Student: What surface does this nanobody cover on its target, a DUF4376 domain-containing protein from unclassified Idiomarina?

Target: MFTYIYQGNTYTNTDIAYMRNLGMDDEAIEAVHSQKEYELERANAGVRDECEKRITKHWSPIGQINAALGIYSAAEAQDCIDCINAHRSACNLLLERSDLLDVNYTDDAHWPSV

Starting nanobody: QVQLQESGGGLVQAGGSLRLSCVASGRIDDNNNMVWFRQAPGKERKFVAAIAYSLIIYAESVKGRFTISRDNAKNTVHLQMNSLKPEDTAVYYCHSYDVDTDEKYWGKGTQVTVSS

Modelled complex:
């Protein structure tokens, strides 16, 4: 969850109108928005890393290459594609969330069980 | 090109229910993330619910009250909204992401207003 401190109090609402009503000047507002944006970019990187970790648990990088080259049976190659696509789909859902900082993206509930 | 059209919005009293529909003009299948977002005036667009491949995910604020479902025969996604609250008031947008092509589509939105 993203939070900031202003005059000794903790807040979560980052709407410009709300922050101005607290008495924050434009420089303070921009500093809070910049920090939130930085934390969101770190979370986005974490989501991508989690996705890769989960895919490679089932299909090593070499295994993924072998599936693409036709070394496995057609059914096994399709299983690899389905696993990758399901995880990419879940990853994209998380990356599109503006509330990602409130989400535990390592929870299995966000990812395919494949 | 896929076009998305939302319907089912309107005015409802707190505690009431509405059912939103999103109809796609082209074929949608398991490779399409189908997502509902909502946006209140002056606020950021926020995630509500998604159905993506084998996953159904809800925002914490709507868990237990909203249900997303897909009707593949009709290229339609629904959002059943129960126990509505004034804070649910927003324009609700249907969104599609195609994982194979990276193409994204947005509907025009449907207004939901919950009066106290």

Tutor: Mainly a helical stretch from target Asn85 to Glu96, plus neighbouring loops. All structures and outcomes here are model predictions, not experimental results. Numbering is sequential along each chain, and swaps are always in the binder.

Student: How does a trial of p.Asn31Asp, p.Tyr53Phe, p.Ile57Gln and p.Asp102Gly fare?

Tutor: It is a predicted loss. In CDR2, Gln57 hydrogen-bonds to target Arg97 and His110, and Phe53 covers more helix. But Asp31 in CDR1 holds nothing, and Gly102 in CDR3 forfeits a salt bridge to target Arg88, which may outweigh those additions.

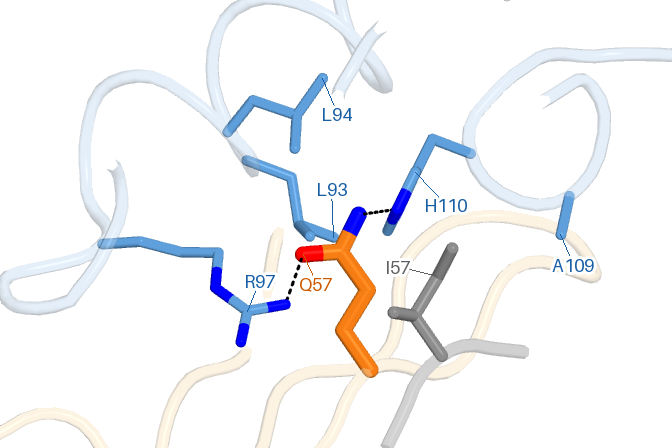
The p.Ile57Gln swap near target Arg97 and His110, with the old side chain gray, the new orange and the target blue. These views use one predicted model apiece and draw its polar contacts as dashes; the description keeps to bonds found in a majority of the models.

Student: What about p.Ala52Asn, p.Tyr97Ser and p.Asp100Ser?

Tutor: Predicted affinity is higher, making this the parent sequence. Asn52 in CDR2 loosens contact with target Leu93, while the CDR3 serines give up packing on target Asn92 and a hydrogen bond to Asn85. Binder Ser54 now meets target Pro112, but the contacts hardly explain the result.

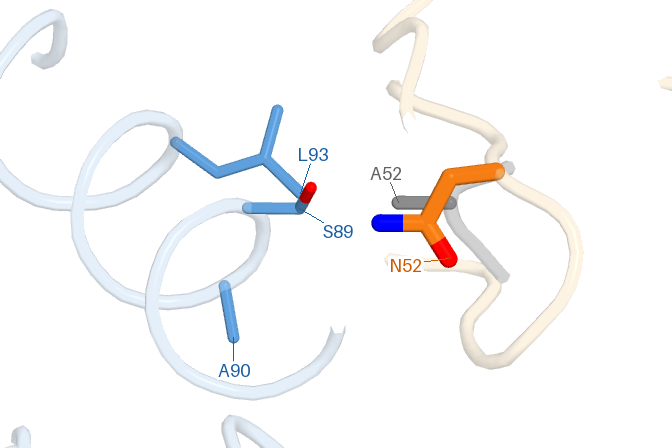
The p.Ala52Asn swap beside target Ser89, Ala90 and Leu93.

Student: And p.Asn31Asp, p.Tyr53Phe and p.Ser54Gly?

Tutor: A large predicted loss, with no reliable placement of the binder. Its Asn31 had touched target Asn85 and Ser89, and Ser54 target Pro112, while Tyr53 was free. Added charge or a floppier CDR2 could be responsible.

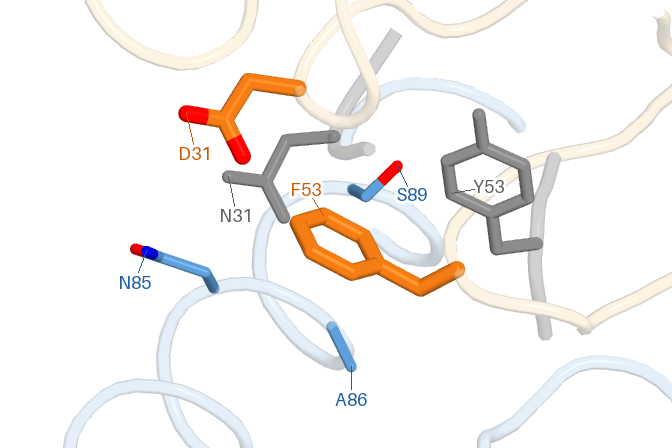
The p.Tyr53Phe and p.Asn31Asp swaps near target Asn85, Ala86 and Ser89.

Student: What does p.Asn52Asp do alone?

Tutor: Predicted affinity falls sharply, and the pose becomes uncertain. Binder Asn52 only grazes target Ser89, Ala90 and Leu93. Aspartate is similar in size, so its charge probably suits this uncharged patch poorly.

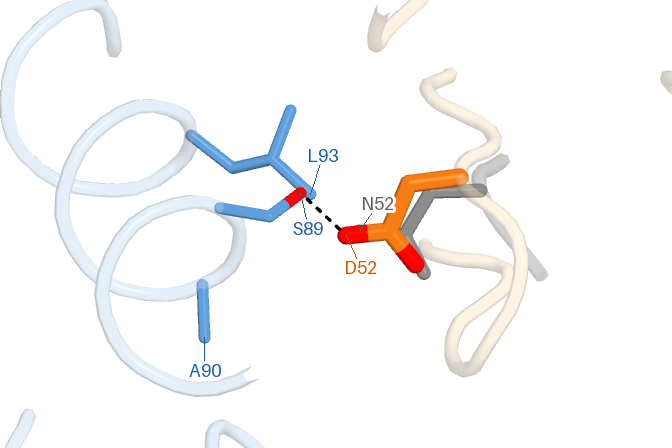
The p.Asn52Asp swap beside target Ser89, Ala90 and Leu93.

Student: And p.Leu55Trp?

Tutor: The predicted loss is large, leaving no dependable pose. Leu55 in CDR2 nestles against target Ala90, His110, Trp111 and Pro112, a niche that may be too tight for tryptophan.

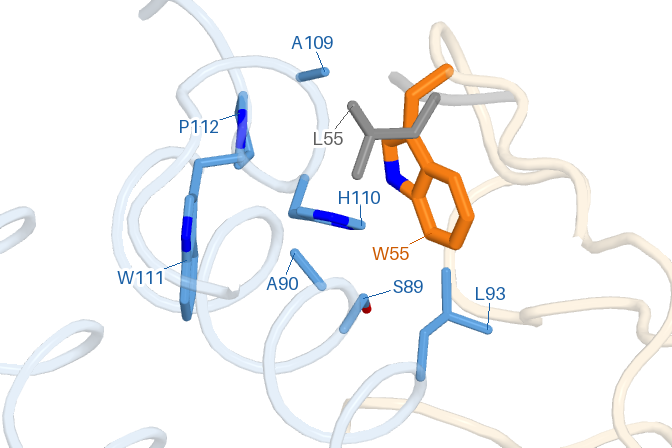
The p.Leu55Trp swap near target Ala90, His110, Trp111 and Pro112.

Student: How about p.Leu55Phe, p.Ile57Arg and p.Ser97Phe?

Tutor: Predicted affinity is much lower. The binder shifts, its Arg57 hydrogen-bonding to the target backbone at Ala109 and His110, and its Phe97 resting on target Asn92. Phe55 leaves the niche and merely brushes target Leu93, a plausible cost.

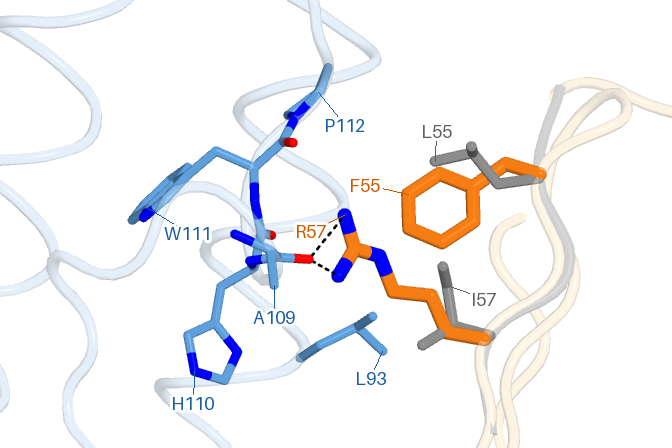
The p.Leu55Phe and p.Ile57Arg swaps near target Leu93, Ala109 and His110.

Student: And p.Asn31Ser, p.Leu55Phe and p.Lys104Phe?

Tutor: They bring a heavy predicted loss and no trustworthy pose. Besides altering binder Asn31 and Leu55, they remove the CDR3 lysine's salt bridge to target Glu96. The blame cannot be divided.

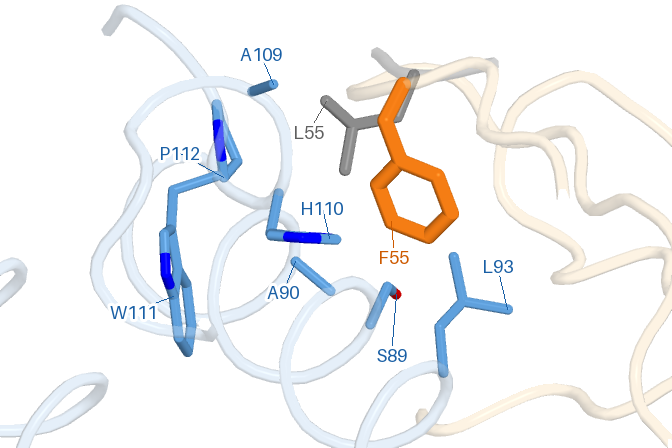
The p.Leu55Phe swap near target Ala90, Trp111 and Pro112.

Student: What happens with p.Asn33Gln?

Tutor: A predicted gain, so it joins the parent sequence. Asn33 in CDR1 had hydrogen-bonded to the backbone of target Ser89. Glutamine instead bonds to the backbone of target Asn92 and Leu93, and to Glu96. The binder shifts, and framework Gly42 pairs with the backbone of target Ile16 and Ala17. The extra reach apparently supports a different seating.

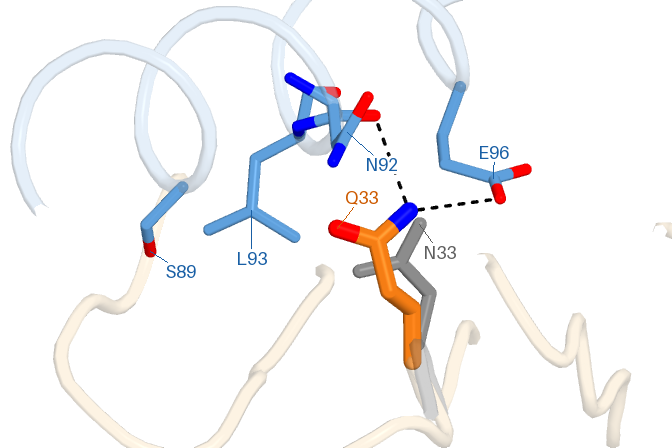
The p.Asn33Gln swap near target Ser89, Asn92, Leu93 and Glu96.

Student: Then p.Ala50Phe, p.Ser54Asn, p.Leu55Trp and p.Val99Lys?

Tutor: Predicted affinity drops steeply, and no convincing pose emerges. In the parent sequence, these CDR2 positions lie by target Leu93, Ser89 and Ala90, and Val99 in CDR3 lies on target Asn92. Every replacement is larger, suggesting crowding.

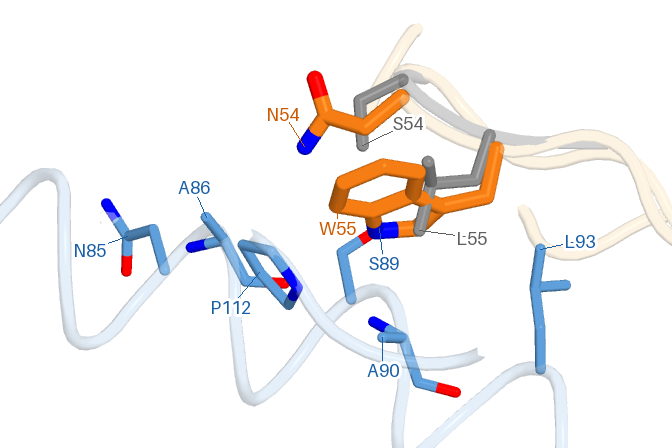
The p.Leu55Trp and p.Ser54Asn swaps near target Ser89, Ala90 and Leu93.

Student: What about p.Asp29Ser, p.Gln33Asn, p.Tyr53Ile and p.Ala59Leu?

Tutor: Predicted affinity is higher, and all four enter the parent sequence. The pose shifts again: binder Asn31 and Asn33 bond to target Ser89, and framework Arg45 and Lys46 meet target Ser98 and Asp99. Binder Ser29 and Ile53 make no lasting contact, though Tyr53 had touched target Asn85 and Ser89, and Leu59 only skims the target's loop. No single swap can claim the credit.

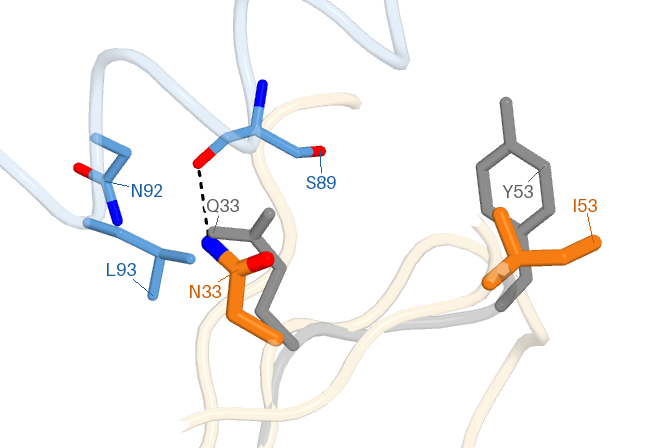
The p.Gln33Asn and p.Tyr53Ile swaps near target Ser89, Asn92 and Leu93.

Student: And p.Asn31Tyr, p.Asn33His and p.Val99Asn?

Tutor: A large predicted loss. Binder Tyr31 and His33 add hydrogen bonds to target Asp82 and Glu96, respectively. However, binder Asn99 trades valine's packing on target Arg88, Ser89 and Asn92 for a hydrogen bond to Asn92, which binder Ser97 releases. Burying polar groups may cost more than their bonds repay.

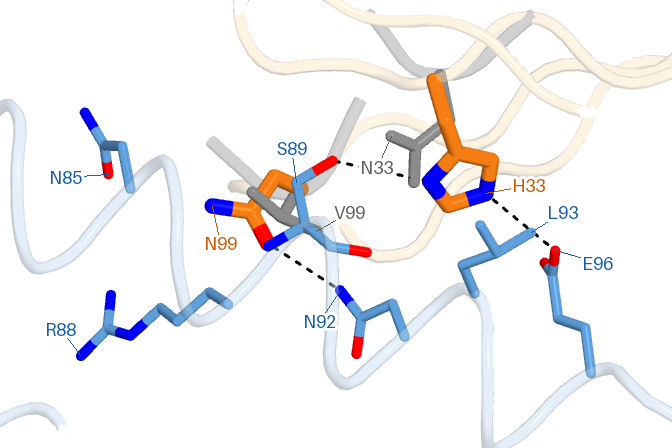
The p.Asn33His and p.Val99Asn swaps near target Arg88, Ser89, Asn92 and Glu96.

Student: How does p.Asn52Tyr fare?

Tutor: Predicted affinity is far lower. The ring lies across target Asn85, Ala86 and Ser89, but binder Asn31 and Asn33 lose their bonds to Ser89. Its bulk seems to displace CDR1.

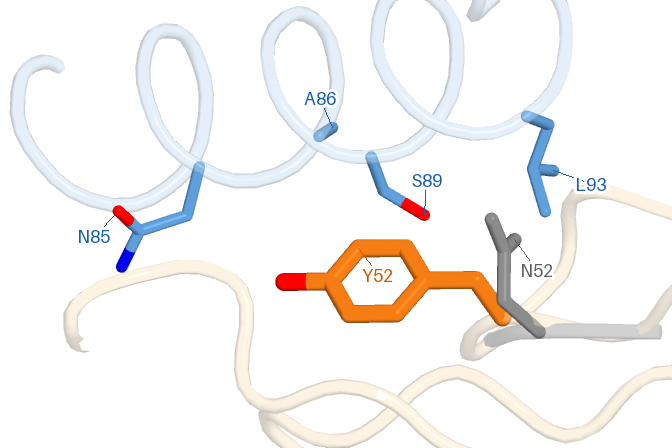
The p.Asn52Tyr swap beside target Asn85, Ala86 and Ser89.

Student: And p.Asn52Ala, p.Leu59Ala, p.Val99Pro and p.Lys104His?

Tutor: Together they give a large predicted loss. Binder Ala52 regains target Leu93, but Ala59 touches nothing steadily and Pro99 loses target Asn92. Binder His104 replaces the salt bridge to target Glu96 with a hydrogen bond, possibly a weaker hold.

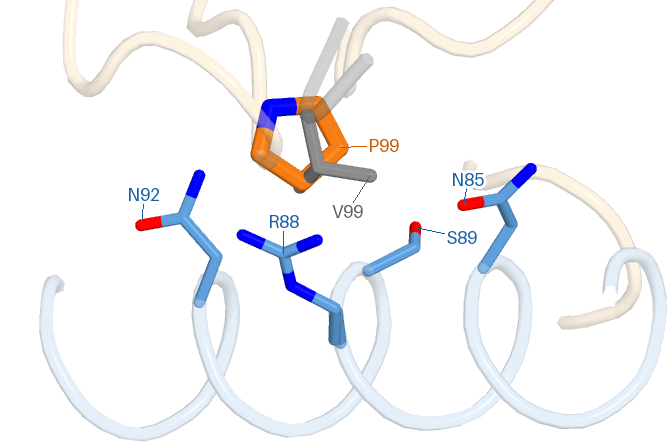
The p.Val99Pro swap near target Arg88, Ser89 and Asn92.

Student: What does p.Ser54Leu do?

Tutor: It lowers predicted affinity greatly. Serine sits against target Pro112, whereas leucine only brushes Pro112 and Ala86. The larger side chain probably cannot settle there.

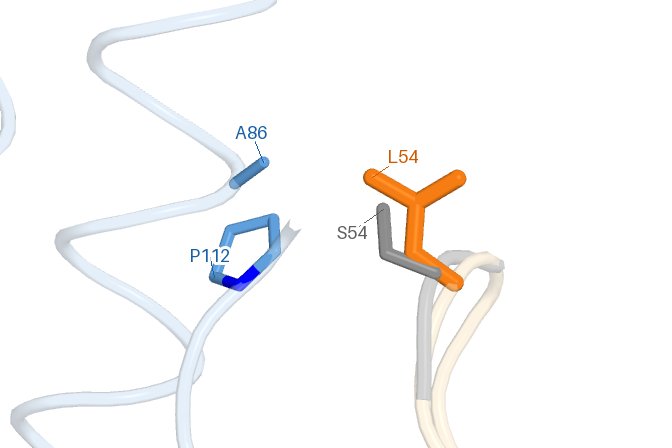
The p.Ser54Leu swap near target Ala86 and Pro112.

Student: How about p.Ser54Val, p.Leu59Tyr, p.Ser97Arg and p.Lys104Glu?

Tutor: The predicted loss is severe. Binder Arg97 takes over the salt bridge to target Glu96, abandoning serine's bond to target Asn92, while binder Glu104, perhaps repelled, holds nothing. Binder Tyr59 reaches target Asp99, but Val54 moves from target Pro112 to Ser89, and Leu55 loses target Trp111.

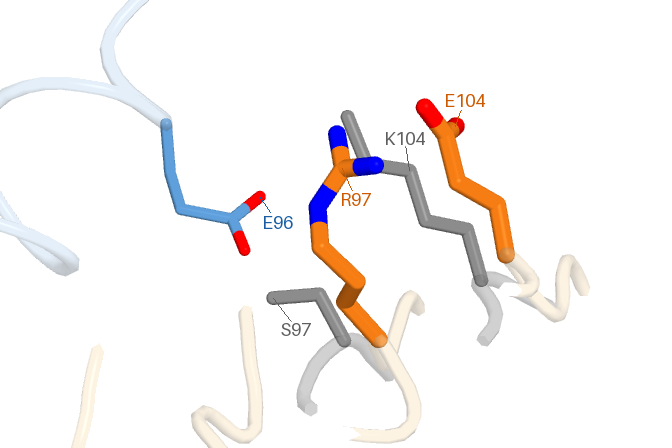
The p.Ser97Arg and p.Lys104Glu swaps near target Glu96.

Student: And p.Asn33Phe, p.Ala50Trp, p.Leu59Ile and p.Val99Ile?

Tutor: Predicted affinity is much lower, with no credible pose. Phenylalanine cannot make asparagine's side-chain bond to target Ser89, and tryptophan may overfill alanine's space against target Leu93. The isoleucines are milder changes, but their effects cannot be separated.

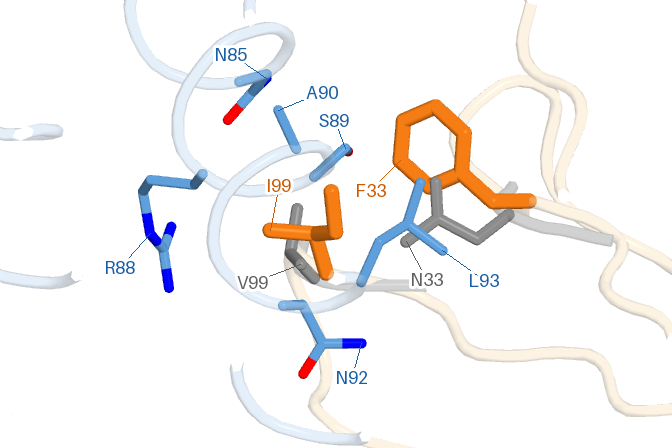
The p.Val99Ile and p.Asn33Phe swaps near target Arg88, Ser89, Asn92 and Leu93.

Student: What about p.Asn33Ser, p.Val35Ser, p.Ser54Lys and p.Leu55Val?

Tutor: A large predicted loss, and the binder's placement is unresolved. The CDR1 serines shorten side chains facing target Leu93, lysine adds bulk and charge by target Pro112, and valine may underfill leucine's niche.

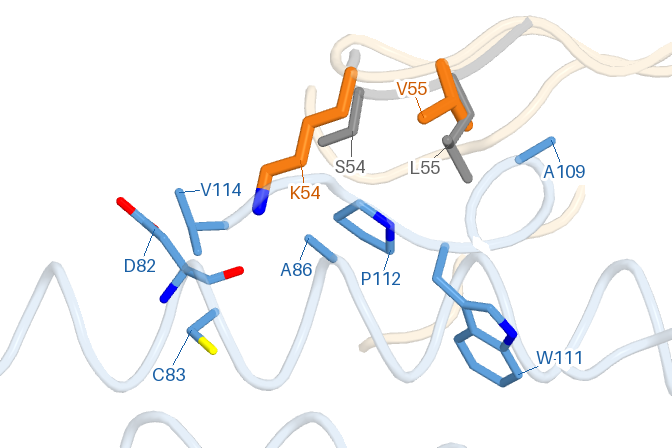
The p.Leu55Val and p.Ser54Lys swaps near target Ala86, Trp111 and Pro112.

Student: Which design comes out best overall?

Tutor: The parent sequence carrying p.Asp29Ser, p.Ala52Asn, p.Tyr53Ile, p.Ala59Leu, p.Tyr97Ser and p.Asp100Ser. Its interface is confidently modelled, and its predicted affinity is far higher than at the start.

Final nanobody: QVQLQESGGGLVQAGGSLRLSCVASGRISDNNNMVWFRQAPGKERKFVAAINISLIIYLESVKGRFTISRDNAKNTVHLQMNSLKPEDTAVYYCHSSDVSTDEKYWGKGTQVTVSS

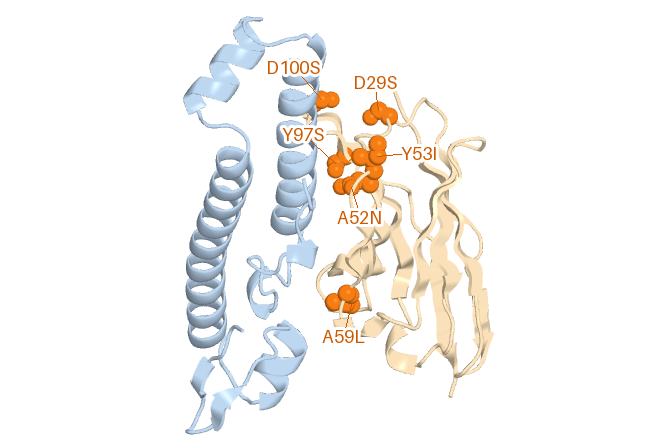
The final complex, with the target pale blue, the binder pale orange and side chains that differ from the start as orange spheres.

Student: So what does this target want from a binder?

Tutor: The predictions favor modestly sized side chains. At binder position 33 they favor an amide that bonds to the helix backbone, with Asn31 also holding target Ser89. Binder Leu55 fills the niche by target Trp111, small Ser54 meets Pro112, and Ala50 meets Leu93. In CDR3, Val99 packs on the helix, Ser97 bonds to target Asn92, and His95 and positively charged Lys104 hold target Glu96, though their individual worth is untested. Single swaps argue against negative charge or an aromatic ring at binder position 52, leucine at 54 and tryptophan at 55. New contacts that displace existing ones are no guarantee of a predicted gain.